Biochemist: The target is S-adenosylmethionine decarboxylase from Cyanophyceae, an enzyme of polyamine synthesis, and the binder is a nanobody.

Target sequence, possibly a single domain: MECDPTRLTSHHFIAVLPVAQSVYQWREADFVNLLRTAVQQAQLTIVGEAAFSFTPTGVSAVALLAESHIALHFWPEHGKVTIDIHICDYSDRNRQKAETLAQQMTEKLSRSPDPNLQQWQQFSTQG

Starting nanobody: EVQLVESGGGLVQAGGSLRLSCVASGITVEDNAMAWYRQPPGNERDWVATIAFDVEYYADSVKGRFTVSRDNAKNTLYLQMNSLEPEDTATYYCWDIDDEIWGQGTLVTVSS

In silico complex, binder last:
């Protein structure tokens, strides 16, 4: 595996997405399956996962990735999912994968999918 | 254009019941996630209940007392409010979650 060990970059993608109607029927397992599928299609690797159902409403799901993590929270009272993606990168190889993950999440969750990721806030930090 | 018109509010004594209606036009209530919110005097709007497909969600403060439902033939959303308490006094709003459209509200006053 080739890396530039002198440079570590952290890419962050954050969104609040209006949900498709089918999402209201989803339970913990459906959100975990979404994460598995989207991460695999972005060529990222899941190393752990968890989910939790809140009372009176809401579901959280998270996947730990070899490259860092993705988390989401479903807010049925607002018809929204909040998502954060954190992907670490050496030599700028993983930014495209993070973009693909954001695109996959948008396609699978959003009532109003946008291929240009206009609903997403993106930024990177270097250390 | 989407419009939501609430009705059925009024003055009721504590322990009483009311049924609120929200008649929709420009959308079908069957195909949209719909919610009830309420705004107590001088306060922010608080979520009350949501209905989406066959799934219903309720705030803890109303669970067991309020029931959200719809009549698809009349394109109408309902909120059945039982065991009303003075703390339920508020303007009640119908909200189309999917299109983010509010109704104009109907006032409910619960006297002790």
């Amino acid at each position: 595996m080739e890396c530039d060990p002198t440079r570590l970059t952290s890419h962050h993608f954050i969104a609040v997405l209006p949900v498709a109607q089918s999402v209201y029927q989803w339970r913990e397992a459906d959100f975990v399956n979404l994460l598995r599928t989207a991460v695999q299609q972005a060529q990222l690797t899941i190393v752990g996962e968890a989910a939790f159902s809140f009372t009176p409403t809401g579901v959280s799901a998270v996947a730990l990735l070899a490259e860092s993590h993705i988390a989401l929270h479903f807010w049925p009272e607002h018809g929204k999912v909040t998502i954060d993606i954190h992907i670490c990168d050496y030599s700028d190889r993983n930014r495209q994968k993070a973009e693909t993950l954001a695109q996959q999440m948008t396609e699978k969750l959003s009532r109003s999918p946008d291929p240009n990721l206009q609903q997403w806030q993106q930024f990177s930090t270097q250390g | 254009e989407v419009q939501l018109v609430e009705s059925g509010g009024g003055l009721v004594q504590a322990g009483g019941s009311l049924r609120l209606s929200c008649v929709a036009s420009g959308i079908t209530v069957e195909d949209n996630a719909m919610a009830w919110y309420r705004q107590p005097p001088g306060n922010e709007r608080d979520w009350v209940a949501t209905i989406a497909f066959d799934v219903e969600y309720y705030a803890d403060s109303v669970k067991g007392r309020f029931t959200v439902s719809r009549d698809n033939a009349k394109n109408t959303l309902y909120l059945q409010m039982n065991s009303l308490e003075p703390e339920d006094t508020a303007t009640y709003y119908c909200w189309d979650i999917d299109d983010e459209i509010w109704g104009q509200g109907t006032l409910v006053t619960v006297s002790s």

Where is the site?

Structural biologist: The structures and binding outcomes here all come from computer prediction, without measurement. The nanobody covers the target's helical Gln21, Tyr24 and Gln25, loop residues Pro56, Thr57, Pro76, Glu77 and Arg111, and strand residue Lys80. Numbering is sequential along each chain, with no antibody scheme.

Biochemist: Each step alters the running best, initially the starting nanobody, and is compared with it. What about Trp95→Phe and Asp98→Glu in CDR3?

Structural biologist: Trp95 has no stable target contact; Asp98 forms a salt bridge with target Arg111. Predicted binding is about the same. Glu98 trades the bridge for a hydrogen bond to target Gln21, perhaps compensating. Neither swap is kept.

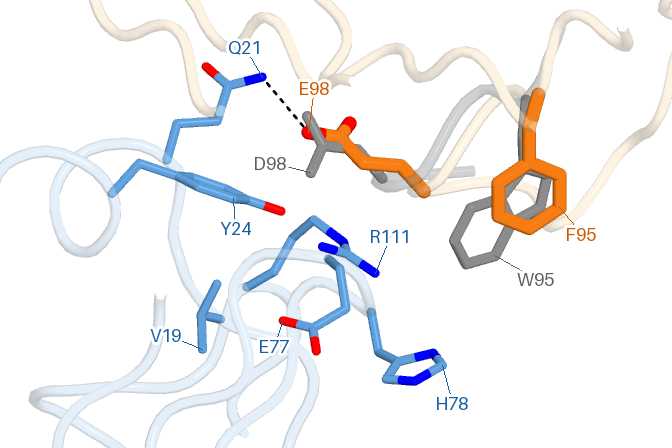
Asp98→Glu and Trp95→Phe near target Gln21 and Arg111, with old side chains gray, new ones orange and target residues blue. These views use one predicted model apiece and draw its polar contacts as dashes; some don't hold up in repeat predictions, and the text doesn't count them.

Biochemist: And Ala33→Trp in CDR1?

Structural biologist: Ala33 rests against target Tyr24. The swap is predicted to weaken binding greatly. The nanobody can no longer be placed reliably, probably because an indole cannot fit where a methyl sat.

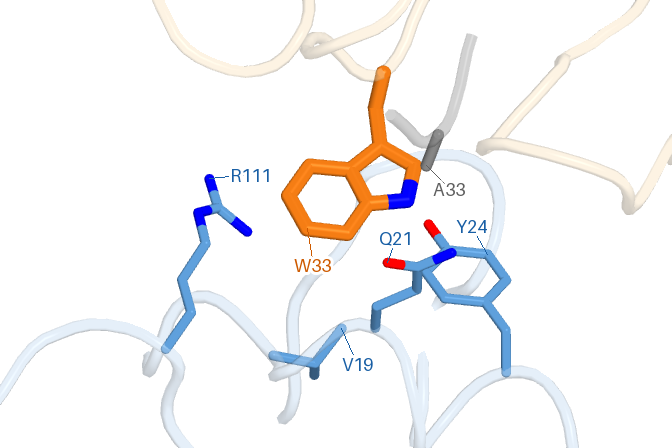
Ala33→Trp beside target Tyr24 and Gln21.

Biochemist: What about Asn32→Gly in CDR1, with Phe53→Ser and Tyr57→Pro in CDR2?

Structural biologist: Asn32 grazes target Gln21, and Phe53 meets target Gln25. Tyr57 lies against target Thr57 and Pro76 and hydrogen-bonds to Tyr24's backbone. Expected affinity falls sharply, with no dependable arrangement. Losing two rings or altering backbone flexibility could be responsible.

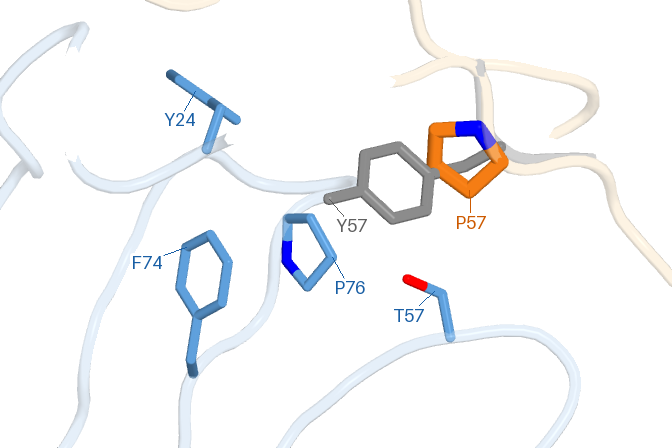
Tyr57→Pro near target Tyr24, Thr57 and Pro76.

Biochemist: How does Ala33→Asp fare?

Structural biologist: Replacing the methyl against target Tyr24 is expected to reduce affinity severely. The geometry is uncertain, but burying a charge beside that ring is probably costly.

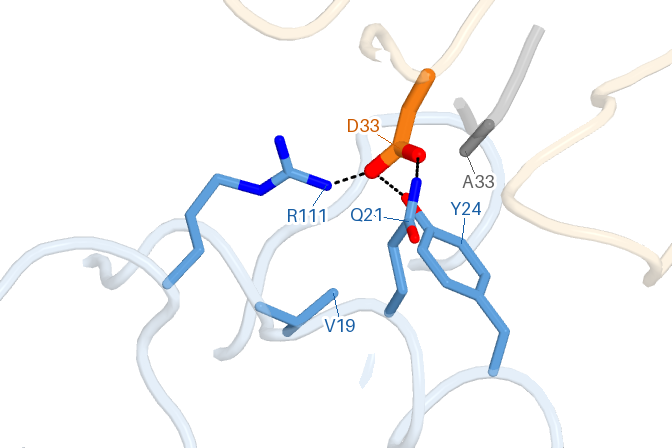
Ala33→Asp beside target Tyr24 and Val19.

Biochemist: Tyr57→Arg with Asp98→Glu?

Structural biologist: Tyr57 occupies the target's Tyr24, Thr57 and Pro76 patch; Asp98 pairs with target Arg111. Binding is predicted to weaken greatly, leaving contacts unresolved. I suspect charged arginine suits that patch poorly, since Glu98 was tolerated earlier.

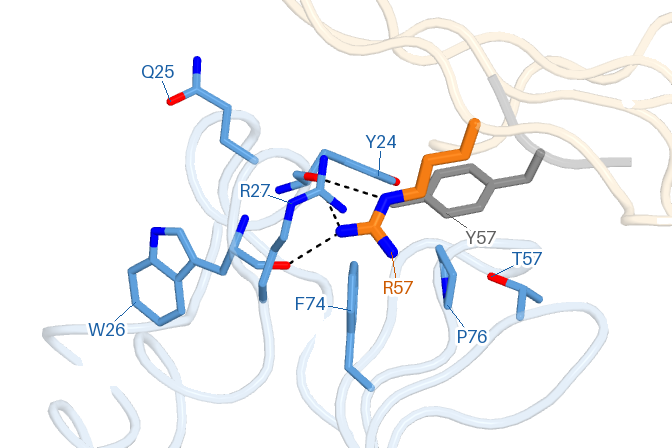
Tyr57→Arg near target Tyr24, Thr57 and Pro76.

Biochemist: Suppose CDR1's Asp31→Gln joins Phe53→Pro and Asp98→Ala.

Structural biologist: Asp31's backbone hydrogen-bonds to target Gln21; the others contact target Gln25 and Arg111. This step is expected to reduce affinity. No trustworthy placement emerges, though alanine cannot form a salt bridge and proline may distort CDR2.

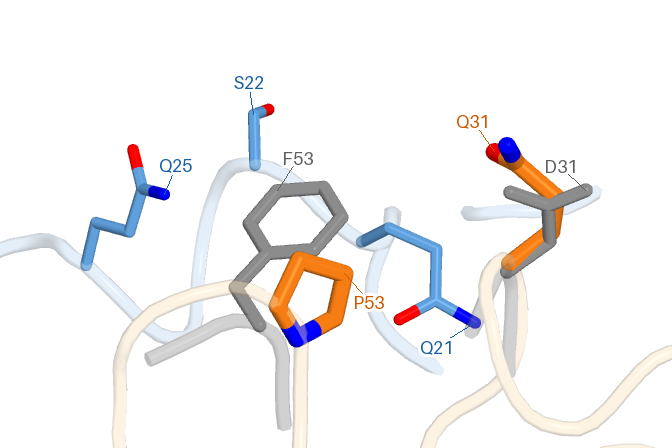
Phe53→Pro and Asp31→Gln near target Gln21 and Gln25.

Biochemist: What of Val55→Tyr in CDR2 and Ile97→Tyr in CDR3?

Structural biologist: Val55 brushes target Tyr24 and Gln25; Ile97 skims target Tyr24 and the loop from Pro76 to Gly79. Much weaker binding is predicted. The complex is poorly defined, possibly because the rings need more room than these positions offer.

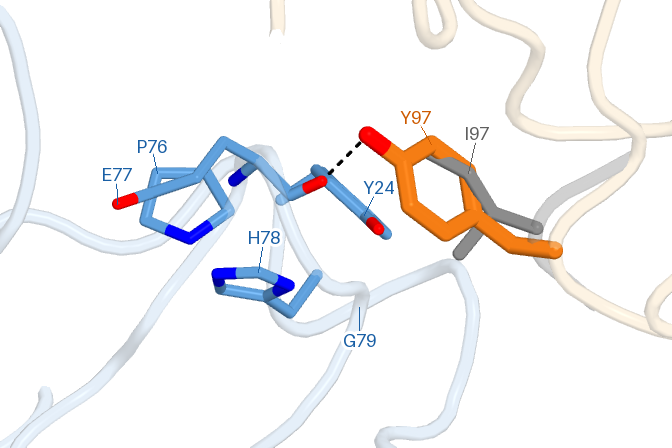
Ile97→Tyr near target Tyr24, Glu77 and His78.

Biochemist: And Tyr58→Asp in CDR2?

Structural biologist: Tyr58 has only glancing contact with target Pro56. Expected affinity is essentially unchanged. Aspartate makes the same light contact, suggesting this side chain contributes little. The running best stays.

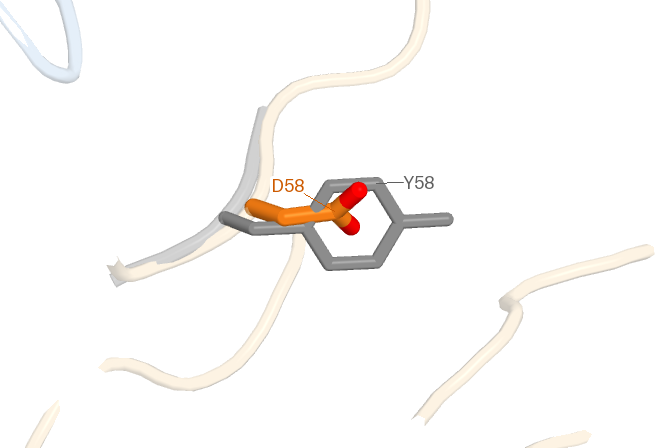
Tyr58→Asp, with no target residue close enough to draw.

Biochemist: Trp95→Thr, Ile97→Asp and Asp98→Glu together?

Structural biologist: Trp95 lacks a steady partner, Ile97 borders the target's Glu77 loop, and Asp98 pairs with target Arg111. These swaps are predicted to weaken binding substantially. Placement is unreliable, but Asp97 might repel target Glu77.

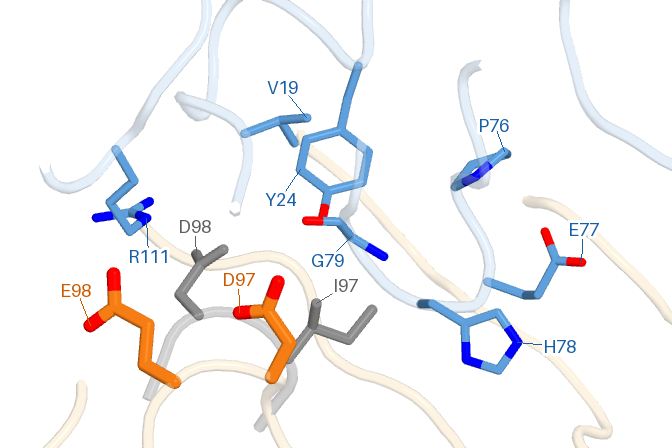
Ile97→Asp and Asp98→Glu laid onto the earlier design's pose, near target Glu77 and Arg111.

Biochemist: What about Phe53→Trp, Trp95→Asp and Asp98→Lys?

Structural biologist: Phe53 meets target Gln25 and Asp98 target Arg111, while Trp95 has no lasting contact. A large reduction in affinity is expected, without a credible binding geometry. Lysine facing positive Arg111 is one plausible cause.

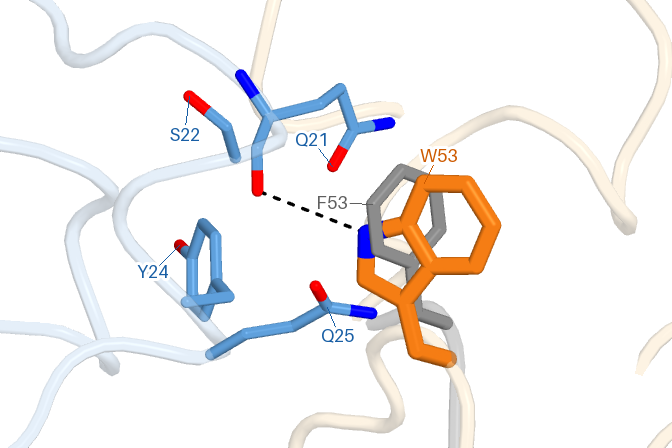
Phe53→Trp near target Gln21 and Gln25.

Biochemist: How about Asn32→His with Tyr57→Phe?

Structural biologist: Asn32 grazes target Gln21; Tyr57 touches target Thr57 and Pro76 and bonds to Tyr24's backbone. The pair is predicted to strengthen binding and becomes the running best. His32 still only grazes, while Phe57 loses the hydrogen bond and nestles against target Tyr24 and Pro76. A nonpolar ring may suit those rings better, though neither swap is isolated.

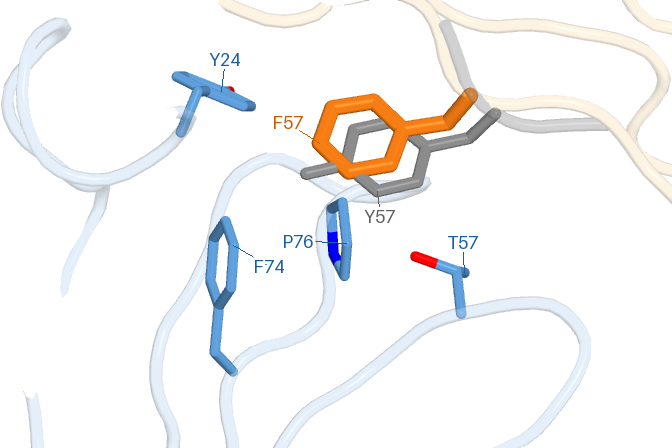
Tyr57→Phe near target Tyr24 and Pro76.

Biochemist: And CDR1's Glu30→Val with Phe53→Asn and Asp98→Glu?

Structural biologist: Glu30 has no steady partner, Phe53 now leans on target Gln21, and Asp98 holds target Arg111 by a salt bridge and a backbone hydrogen bond. This step is expected to enhance affinity, so all three carry forward. Asn53 hydrogen-bonds with target Gln21 and Gln25. Glu98 exchanges its Arg111 bonds for one to Gln21, and binder Asp31 loses its bond to Gln21. An amide among glutamines may explain the gain, but the credit cannot be separated.

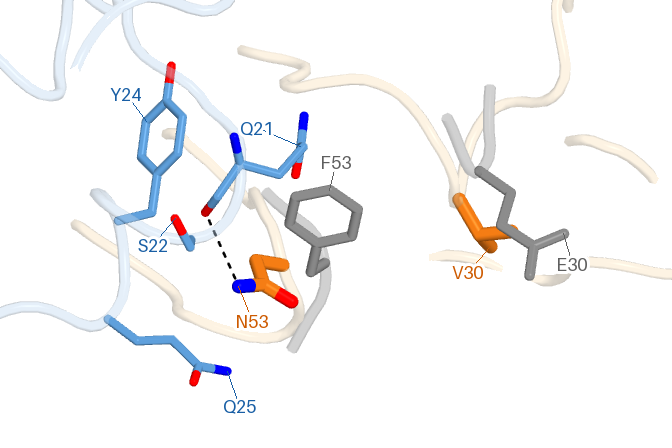
Phe53→Asn and Glu30→Val, with target Gln21 and Gln25.

Biochemist: Phe57→Met with Glu98→Thr?

Structural biologist: Phe57 contacts target Tyr24 and Pro76; Glu98 contacts target Gln21 and Arg111. Binding is predicted to weaken. Methionine keeps both neighbors, perhaps fitting less snugly than a ring. Thr98 gains a backbone bond to Arg111, but it and binder Asn53 each lose a bond to Gln21.

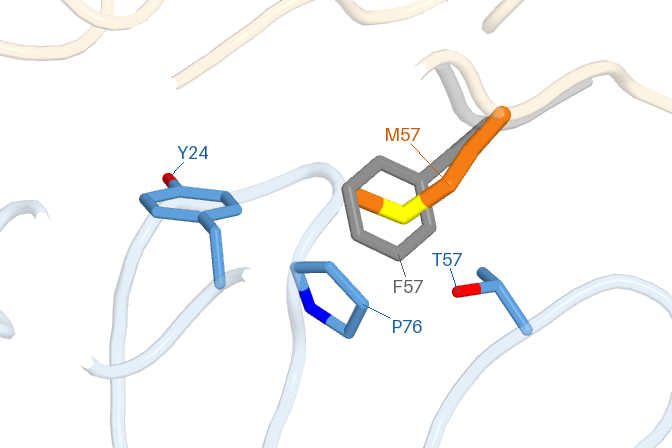
Phe57→Met near target Tyr24 and Pro76.

Biochemist: What about Phe57→Leu, Tyr58→Arg and Ala59→Val, all in CDR2?

Structural biologist: Phe57 spans target Tyr24 and Pro76; the others brush target Pro56. Expected affinity drops steeply. Leu57 loses Tyr24, plausibly the main cost, since Arg58 and Val59 still brush Pro56. Binder Asp31 also regains a bond to target Gln21, while binder Asn53 loses one.

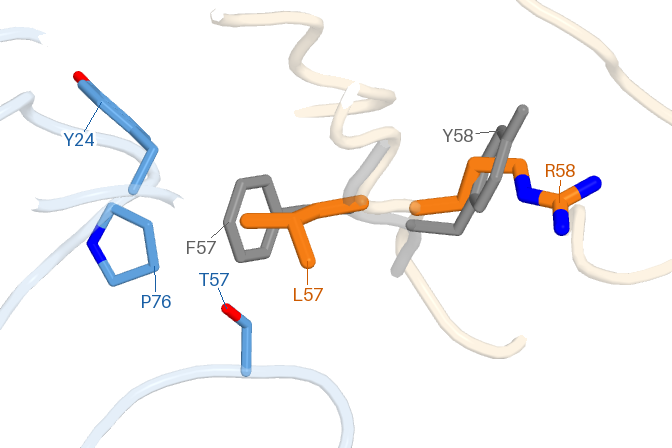
Phe57→Leu and Tyr58→Arg, with target Tyr24, Thr57 and Pro76.

Biochemist: And CDR2's Thr50→Ser, Asn53→Ser and Phe57→Tyr?

Structural biologist: Thr50 skims target Pro76 and Glu77, Asn53 bonds with target Gln21 and Gln25, and Phe57 meets target Tyr24 and Pro76. The combination is expected to reduce affinity. Tyr57 recovers its bond to Tyr24's backbone, but Ser50 loses Pro76, and Ser53, though still hydrogen-bonded, no longer lies snugly against Gln21. The smaller serines may leave gaps.

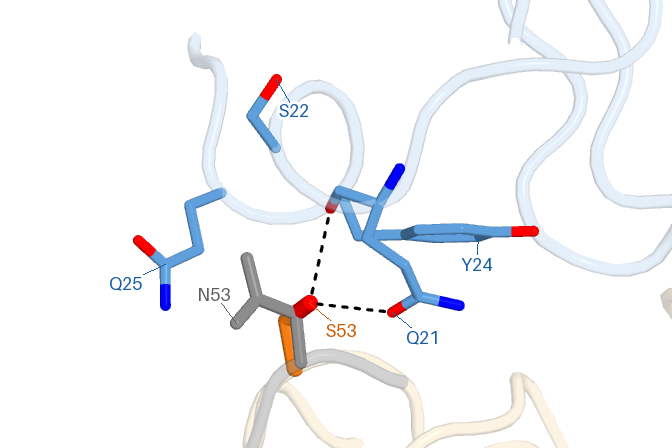
Asn53→Ser near target Gln21 and Gln25.

Biochemist: Asp31→Ser, Ala33→Leu and Asn53→Glu?

Structural biologist: Asp31 lightly contacts target Gln21, Ala33 abuts target Tyr24, and Asn53 engages both target glutamines. Far weaker binding is predicted, with no settled placement. Crowding by Leu33 would fit the earlier swaps there, though the others may contribute.

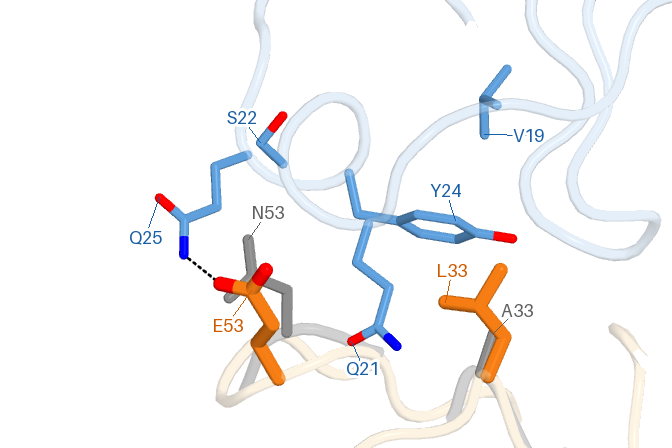
Asn53→Glu and Ala33→Leu near target Gln21, Tyr24 and Gln25.

Biochemist: How do Asp31→Asn and Phe57→Val fare?

Structural biologist: Asp31 grazes target Gln21; Phe57 covers target Tyr24 and Pro76. They are swaps expected to reduce affinity greatly. The new contacts are uncertain, but valine is probably too short to span that patch.

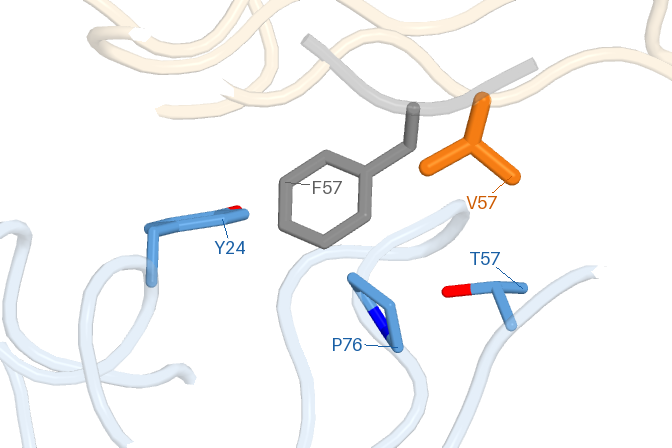
Phe57→Val near target Tyr24 and Pro76.

Biochemist: And Glu98→Asp?

Structural biologist: Glu98 hydrogen-bonds to target Gln21 and rests against target Arg111. This reversal is predicted to strengthen binding and joins the running best. Asp98 keeps both contacts and restores the salt bridge and backbone bond to Arg111, although binder Asn53's backbone releases Gln21. The shorter side chain apparently positions its carboxylate better in this background.

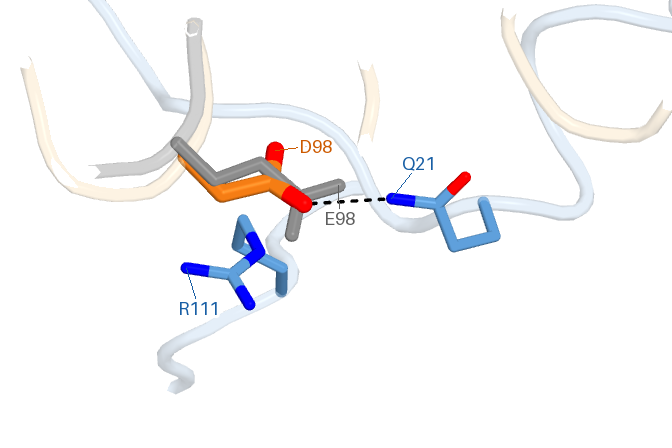
Glu98→Asp with target Gln21 and Arg111.

Biochemist: What about Asn53→Asp with Tyr58→Lys?

Structural biologist: Asn53 bonds with target Gln25 and the backbone of target Gln21; Tyr58 brushes target Pro56. Predicted binding weakens. Lys58 still brushes Pro56, while Asp53 holds Gln25 but loses Gln21, which bonds to binder Asp31 instead. A likely reason is that a carboxylate cannot donate a hydrogen bond as the amide did.

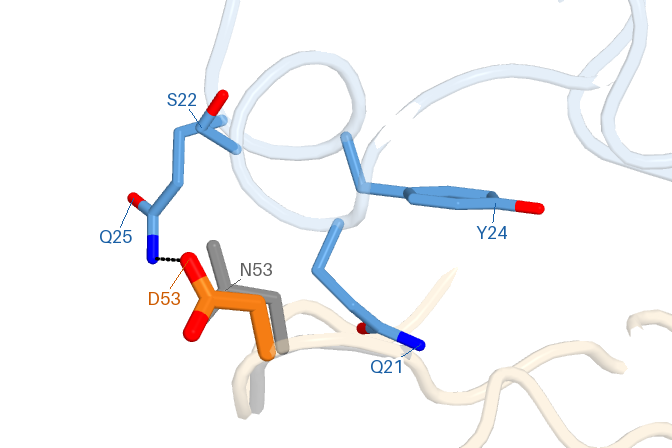
Asn53→Asp near target Gln21 and Gln25.

Biochemist: Which design is best overall?

Structural biologist: The one carrying Glu30→Val, Asn32→His, Phe53→Asn and Tyr57→Phe. Together they are predicted to strengthen binding greatly over the start, with moderate confidence in the interface.

Final nanobody: EVQLVESGGGLVQAGGSLRLSCVASGITVVDHAMAWYRQPPGNERDWVATIANDVEFYADSVKGRFTVSRDNAKNTLYLQMNSLEPEDTATYYCWDIDDEIWGQGTLVTVSS

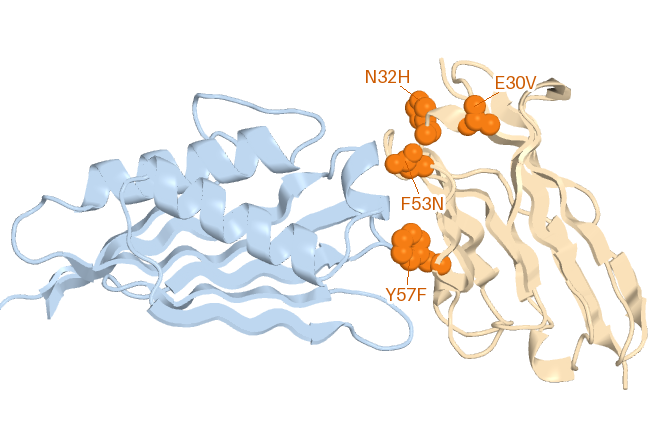
The final complex, target pale blue and binder pale orange, with side chains that differ from the start as orange spheres.

Biochemist: So what does this target want from a binder?

Structural biologist: The predictions favor a small alanine at binder position 33 against target Tyr24, a nonpolar ring at 57 across target Tyr24 and Pro76, a neutral amide at 53 for target Gln21 and Gln25, and a short acid at 98 for target Arg111. Among these, only 33 and 98 are supported by single swaps.

Other modelled contacts are never varied: binder Tyr37 and Trp47 with target Glu77, Ala52 with target Tyr24, Asp60 with target Pro56, and Glu100 with target Lys80. Binder position 58 tolerates aspartate.

The predictions disfavor bulk or negative charge at 33. Less certainly, because those swaps come in groups, they also disfavor nonaromatic residues at 57, acids at 53, and tyrosine or aspartate at 97.